Engineer: The target is a bacterial glycosyl transferase family 28 C-terminal domain-containing protein.

Target sequence: MKILVTVGTTRFDSLIKYIDETFADSAIEFTFQIADGKYEPINFPFFTFNSEIDTYYNESDIVVCHAGAGTIYKLLGINKKTIIVPNTERTDNHQLDIADYMGTRGYAITVKDFSLLAEAIRKVTETELISFEKHDFDKTREIMLFSLGELDN

Starting nanobody, numbered sequentially: QVQLQESGGGLVQAGGSLRLSCTVSGRTSSRRALGWFRQAAGKGREFVAAMSLGDGSTYHTDSVKGRFTISKDSAKNTMYLQMNSLKPEDTAVYYCAHFFREQLRGTLGDSVNWGQGTQVTVSS

Computed backbone of the complex, before any changes:
Amino acid sequence: MKILVTVGTTRFDSLIKYIDETFADSAIEFTFQIADGKYEPINFPFFTFNSEIDTYYNESDIVVCHAGAGTIYKLLGINKKTIIVPNTERTDNHQLDIADYMGTRGYAITVKDFSLLAEAIRKVTETELISFEKHDFDKTREIMLFSLGELDN
Amino acid sequence: QVQLQESGGGLVQAGGSLRLSCTVSGRTSSRRALGWFRQAAGKGREFVAAMSLGDGSTYHTDSVKGRFTISKDSAKNTMYLQMNSLKPEDTAVYYCAHFFREQLRGTLGDSVNWGQGTQVTVSS
């Protein structure tokens, strides 16, 4: 089982370190996209940025991502099994709202406590997530743009 | 974070032997591998041999099978490449590498640590 962990454009060292150390003896094949991260993974391969990240999305069984709207839309748009982990140090309330919305609607699994990641990985493989349809995409986009509009200048 | 120091390169006649050493310092894990790559003048860097740090499995490129042996002394944190029956085409700079064993089958990427290299020259 292959899992990509992607943090977008801003580091999320606590998530990367937690997974690297906690899953060291696992049969799971993690790959980390770490942006400008200062923690260097010991147990799993990593890269900083890759213009071909869509290839990693397609080849992974599961994607664990930060609560970035663009990343979430891209993953759900291809019906990728997705676990969303908000970065509470770098995620504003609107991105948390988006993460909670996707989790509550069953489009993805949202994890706020790293200790729940192992269970979330198991659950996402055993549960049929709700498909992100064109209509749901348009409504979800409107909600996300409204939330982001409160942050845009 | 991981530092690699190669030694043991030099000039040798065809049919001769050399033993390369690579001392590893810093953090490592059982999910890593240590290995040797080489780069001949005007060519790309190519895989020679590697050892998994988890189960000790070894891998050799076809051109060196039966001639080169990779081994490790865990007490000294040192990997060795014993090179026997050397040929002029083995002439290259040899690099020690610390990487994830999965990377042997794909793109090496940002997560490979390289040593400085040691020259091996095999004369006729």

Analyst: All structures and binding effects here are model predictions, so experiments might show something different.

Engineer: The first trial is G109E/D110E, in the binder's CDR3. Gly109 has no steady contact, while Asp110 packs on target Phe47 and hydrogen-bonds to target Thr48, backbone included. Which binds more strongly, variant or start?

Analyst: The variant is predicted stronger and becomes the current lead. Glu109 makes no steady contact. Glu110 keeps the hydrogen bonds and adds packing on Thr48, and the pose shifts. Its longer reach may help, though neither change is isolated.

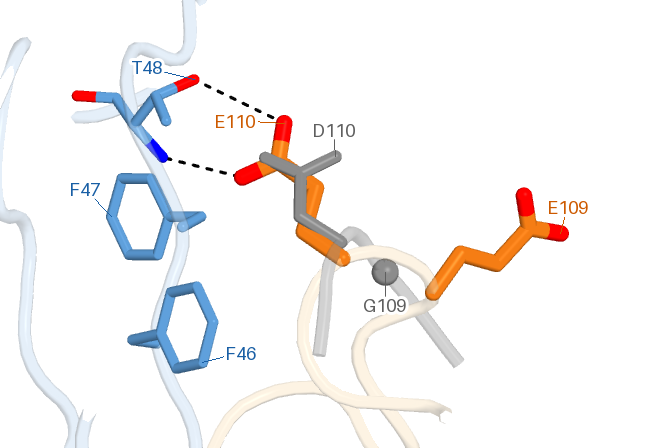
G109E/D110E near target Phe46, Phe47 and Thr48, with old side chains gray, new ones orange and target residues blue. Dashes in these pictures mark polar contacts in a single prediction; the discussion ignores those that don't recur across predictions.

Engineer: Binder Leu108 grazes target Thr31, Pro45, Phe46 and Tyr56. Is L108G beneficial, detrimental or neutral?

Analyst: Detrimental, by prediction, with no reliable pose. Leucine may help support this version of the loop.

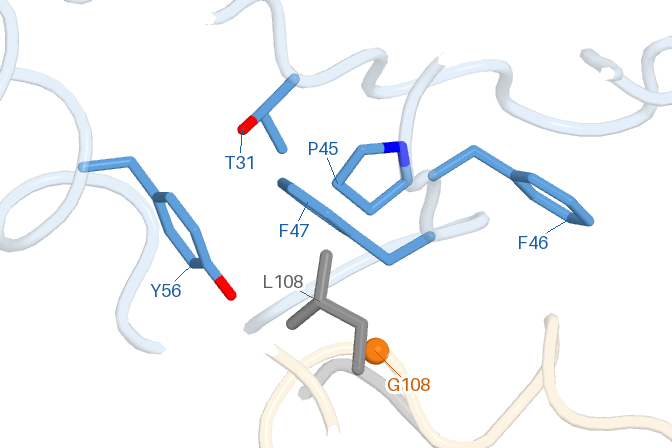
L108G near target Thr31, Pro45, Phe46 and Tyr56.

Engineer: What's your verdict on F100I/L104I/S111A? Binder Phe100 rests against target Asn43, Phe44 and Pro45, Leu104 against Thr31 and Tyr56, and Ser111 against Pro45 and Phe46.

Analyst: Very unfavourable: predicted binding drops sharply, and the pose is uncertain. Losing the broad aromatic ring could matter, but so could the other changes.

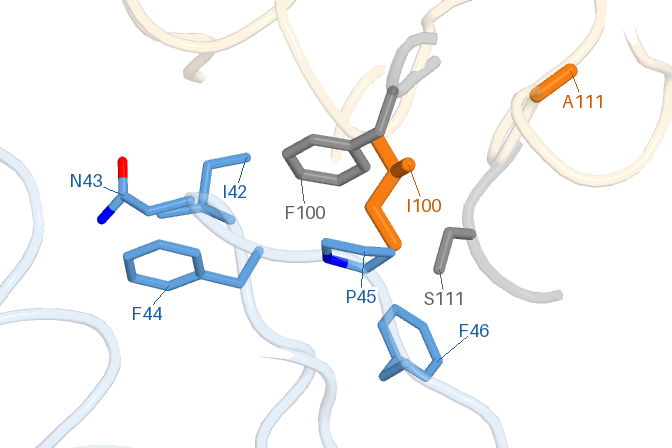
F100I and S111A, laid onto the earlier pose, near target Asn43 to Phe46.

Engineer: Might S111R, replacing that same binder serine against target Pro45 and Phe46, bind more poorly?

Analyst: Yes, much poorer binding is expected, with no dependable pose. A long, charged arginine probably cannot fit where serine sits.

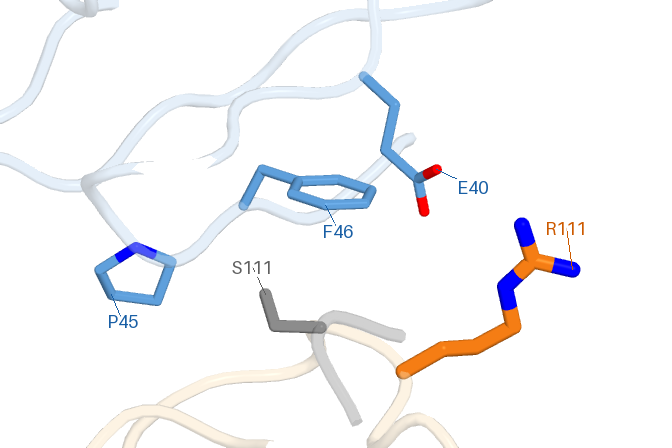
S111R, laid onto the earlier pose, near target Glu40, Pro45 and Phe46.

Engineer: E102S/Q103N/L108G: gain, loss or wash? Binder Glu102 has no steady contact, Gln103 packs on target Pro45, and Leu108 has its light contacts.

Analyst: A predicted gain, and the new current lead. Ser102 and Asn103 brush Pro45, and Gly108 brushes Pro45, Phe46 and Tyr56. Those contacts don't explain it. Since L108G alone hurts, its effect may depend on the rest of the loop, or the other changes may outweigh it.

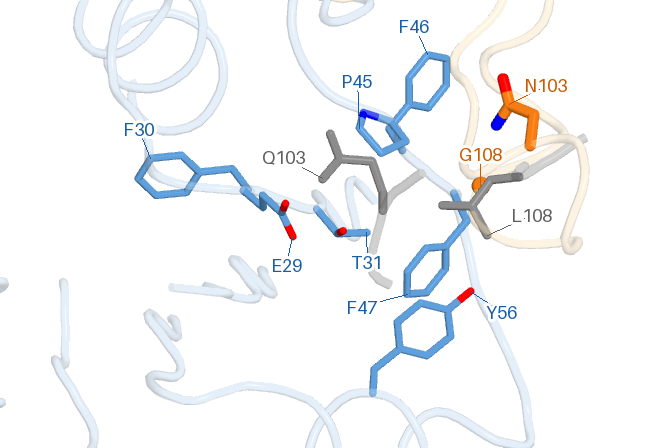
L108G and Q103N near target Thr31, Pro45, Phe46 and Tyr56.

Engineer: Binder Arg27, in CDR1, grazes target Ile42, Glu110 holds Phe47 and Thr48, and Ser111 meets Pro45 and Phe46. Does R27G/E110T/S111T weaken binding?

Analyst: Yes, severely in the prediction, and the binder cannot be placed reliably. Threonine may be too short at 110 or too bulky at 111, but the causes can't be separated.

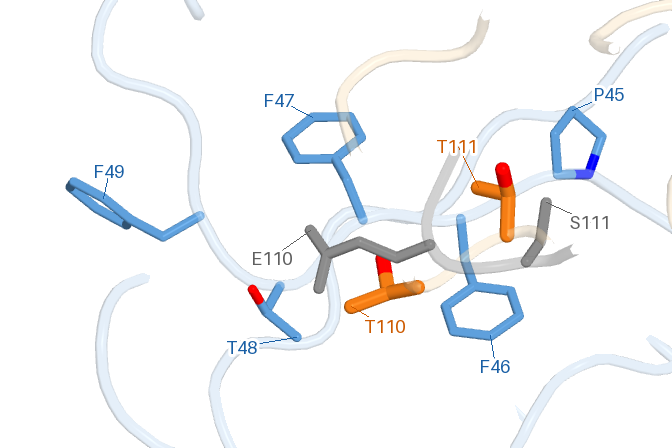
E110T and S111T near target Pro45 to Phe49.

Engineer: Binder Ser29 packs against target Ile42 and Asn43 and hydrogen-bonds to Asn43. Which is stronger, S29N or the current lead?

Analyst: The current lead, by a wide predicted margin. Asn29 bonds to the Ile42 backbone instead. Binder Arg31 loses its packing and backbone bond with Asn43, and binder Arg32 loses its bond to the target's Pro41 backbone. The larger side chain seems to unsettle the CDR1 network.

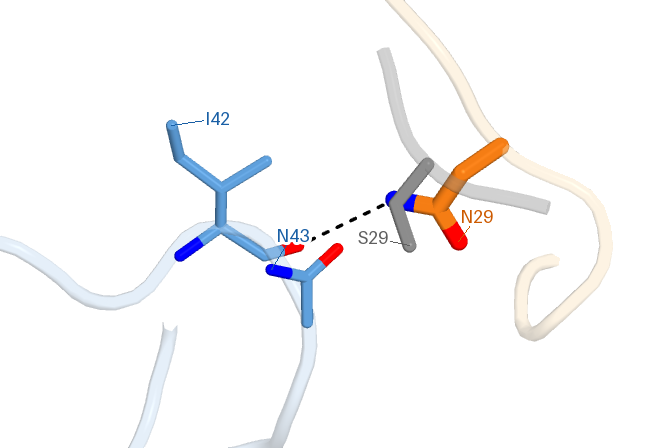
S29N near target Ile42 and Asn43.

Engineer: How would you label T107Q? Binder Thr107 lies against target Tyr56.

Analyst: Neutral in the prediction, so the current lead stays. Gln107 also lies against Tyr56, and its extra length apparently adds nothing.

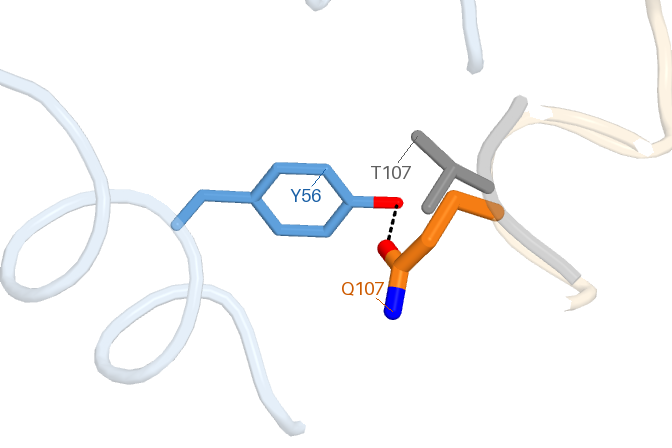
T107Q near target Tyr56.

Engineer: And the verdict on R32S/N103R? Binder Arg32 packs on target Ile42 and bonds to the Pro41 and Ile42 backbones. Binder Asn103 just reaches Pro45.

Analyst: Strongly unfavourable for predicted binding, with no trustworthy pose. Serine likely cannot reach the backbone carbonyls that arginine can, though Arg103 may contribute too.

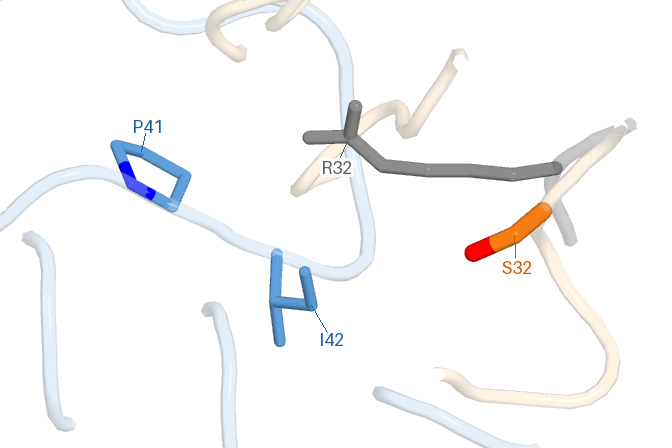
R32S, laid onto the earlier pose, near target Pro41 and Ile42.

Engineer: Might S29G/N103D bind more poorly? Binder Ser29 contacts target Ile42 and Asn43, and Asn103 skims Pro45.

Analyst: Yes, far poorer binding is expected, and the pose is unresolved. Glycine has no hydroxyl to offer Asn43, while aspartate adds a charge near Pro45. Either might be responsible.

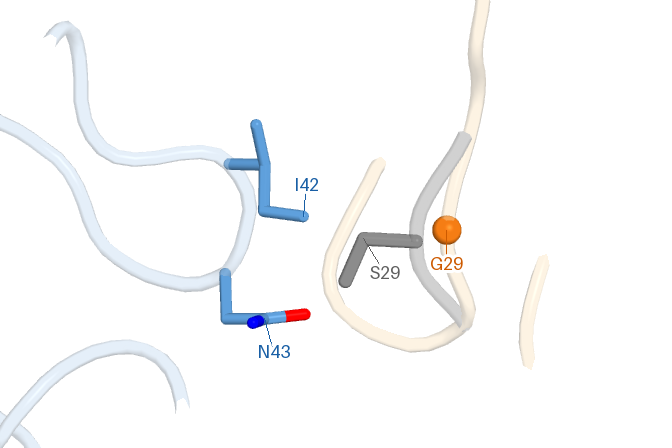
S29G near target Ile42 and Asn43.

Engineer: E110L replaces the binder glutamate that packs on target Phe47 and Thr48 and hydrogen-bonds to Thr48. Gain, loss or wash?

Analyst: A large predicted loss. Leu110 still touches Thr48, but the hydrogen bonds and Phe47 packing disappear. Despite the nearby aromatic rings, this position seems to need a polar tip.

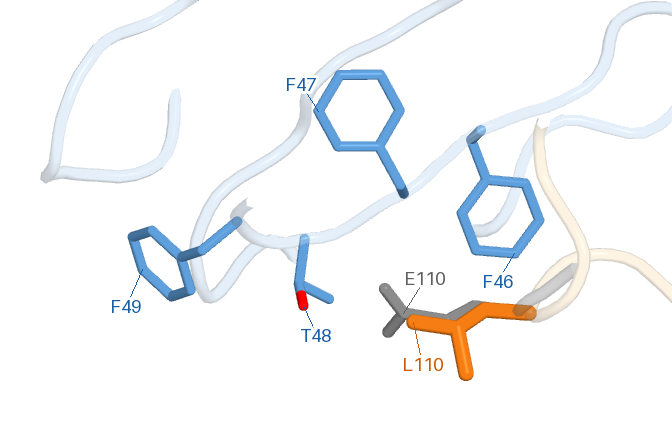
E110L near target Phe46 to Phe49.

Engineer: Does E110Q, at that same contact with target Phe47 and Thr48, weaken binding?

Analyst: Yes, in the model, though less than leucine. Gln110 packs on Phe46 and Phe47 without bonding to Thr48, and binder Arg31 loses its bonds to the target's Ile28 and Asn43 backbones. A carboxylate probably accepts Thr48's hydrogen bonds better than a similarly sized amide.

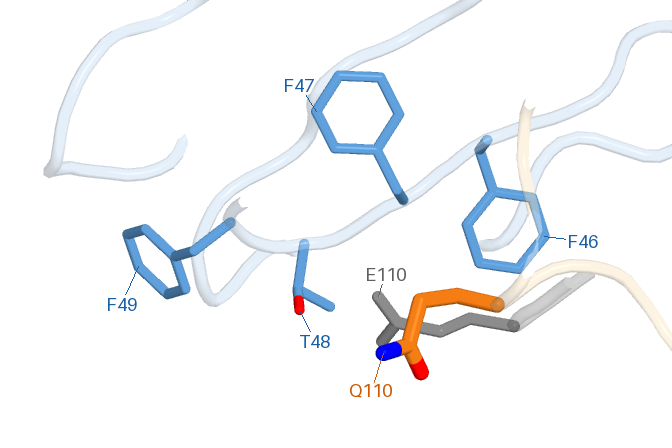
E110Q near target Phe46 to Phe49.

Engineer: Rank T107V against the current lead, where binder Thr107 rests on target Tyr56.

Analyst: The variant is predicted stronger and becomes the current lead. Val107 packs on target Thr31 instead. Swapping a hydroxyl for a methyl may favor that contact, which glutamine does not make.

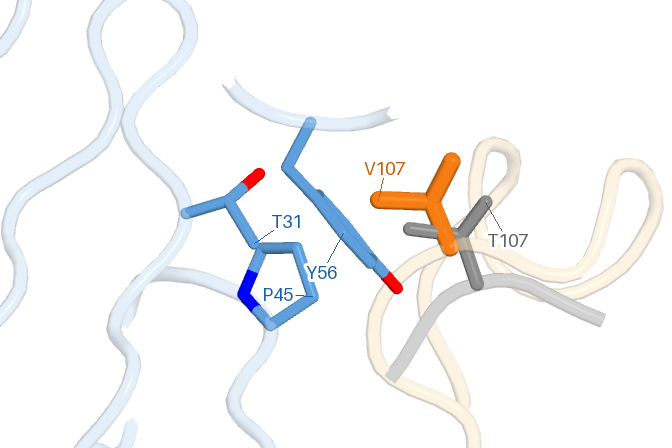
T107V near target Thr31, Pro45 and Tyr56.

Engineer: Which label fits G108L/E110G? Binder Gly108 now bonds through its backbone to target Tyr56, and Glu110 still holds Phe47 and Thr48.

Analyst: Highly detrimental, as predicted. Leu108 has no steady contact, and Gly110 only brushes Phe46. Binder Arg31 loses its Ile28 and Asn43 backbone bonds, and Ser111 leaves Pro45. Losing the carboxylate fits the earlier results at 110, though leucine may share the blame.

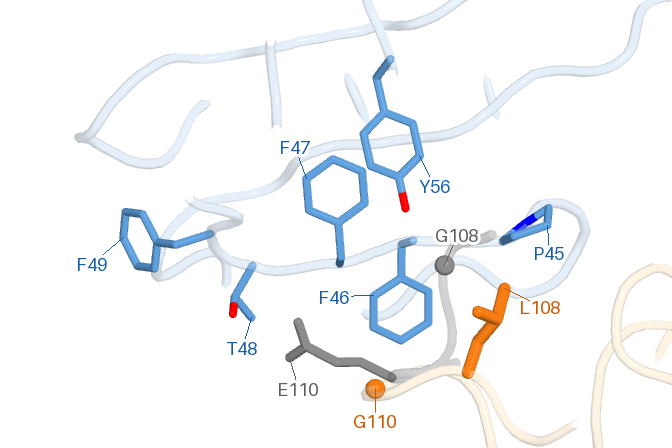
G108L/E110G near target Pro45 to Phe49 and Tyr56.

Engineer: Binder Val112, in CDR3, has no steady target contact. Your verdict on V112I?

Analyst: Favourable: predicted binding rises, and this becomes the current lead. Ile112 has no steady contact either, so the contacts offer no explanation.

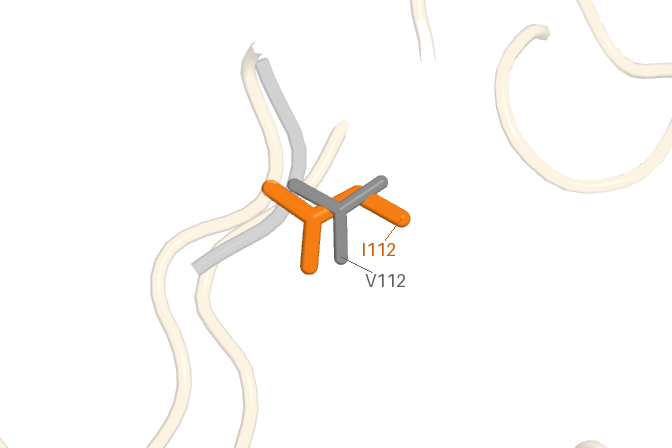
V112I, with no target residue close enough to draw.

Engineer: Might S29L/R32V/E110N bind more poorly? Binder Ser29 hydrogen-bonds to target Asn43, Arg32 to the Pro41 and Ile42 backbones, and Glu110 to Thr48.

Analyst: Yes, much poorer binding is expected, with no credible pose. Leucine and valine side chains cannot hydrogen-bond, and asparagine lacks the carboxylate, so several anchors probably fail together.

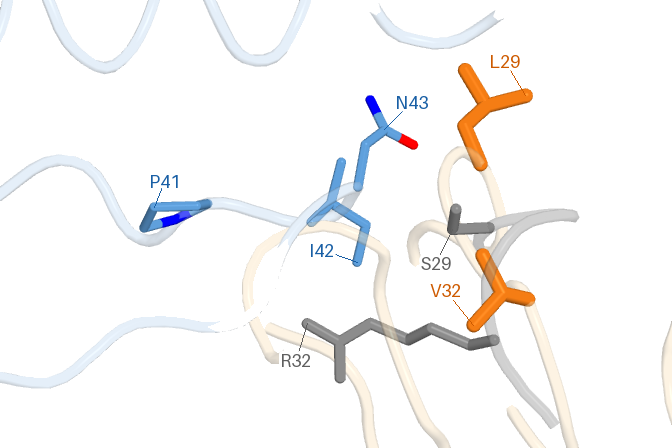
R32V and S29L, laid onto the earlier pose, near target Pro41, Ile42 and Asn43.

Engineer: Which design is best overall?

Analyst: The one carrying E102S/Q103N/T107V/L108G/G109E/D110E/V112I. It has a confidently modelled interface and is predicted to bind far better than the start.

Its sequence is: QVQLQESGGGLVQAGGSLRLSCTVSGRTSSRRALGWFRQAAGKGREFVAAMSLGDGSTYHTDSVKGRFTISKDSAKNTMYLQMNSLKPEDTAVYYCAHFFRSNLRGVGEESINWGQGTQVTVSS

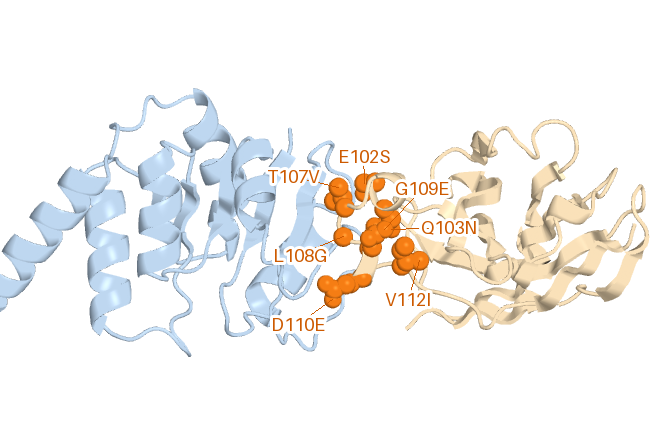
The final complex, target pale blue and binder pale orange, with side chains that differ from the start as orange spheres.

Engineer: What does this target want from a binder?

Analyst: The predictions favor gripping the target's loop from Pro41 to Thr48 with both CDR1 and CDR3. In CDR1, they favor a small, polar Ser29 bonding to Asn43, and Arg32 reaching the Pro41 and Ile42 backbones, with Arg27 resting on Ile42. Arg31, never changed, bonds to the backbones of target Ala24, Ser26, Ile28 and Asn43.

In CDR3, they favor a carboxylate at 110 for Thr48 and a small Ser111 against Pro45 and Phe46. Aromatic Phe100 covers Asn43 to Pro45, though neither it nor Arg32 is tested alone. Modest hydrophobic changes help at 107 and 112, while Gly108 appears in a gain only alongside Ser102 and Asn103. The predictions argue against enlarging Ser29, putting a bulky charge at 111, or removing the acid at 110.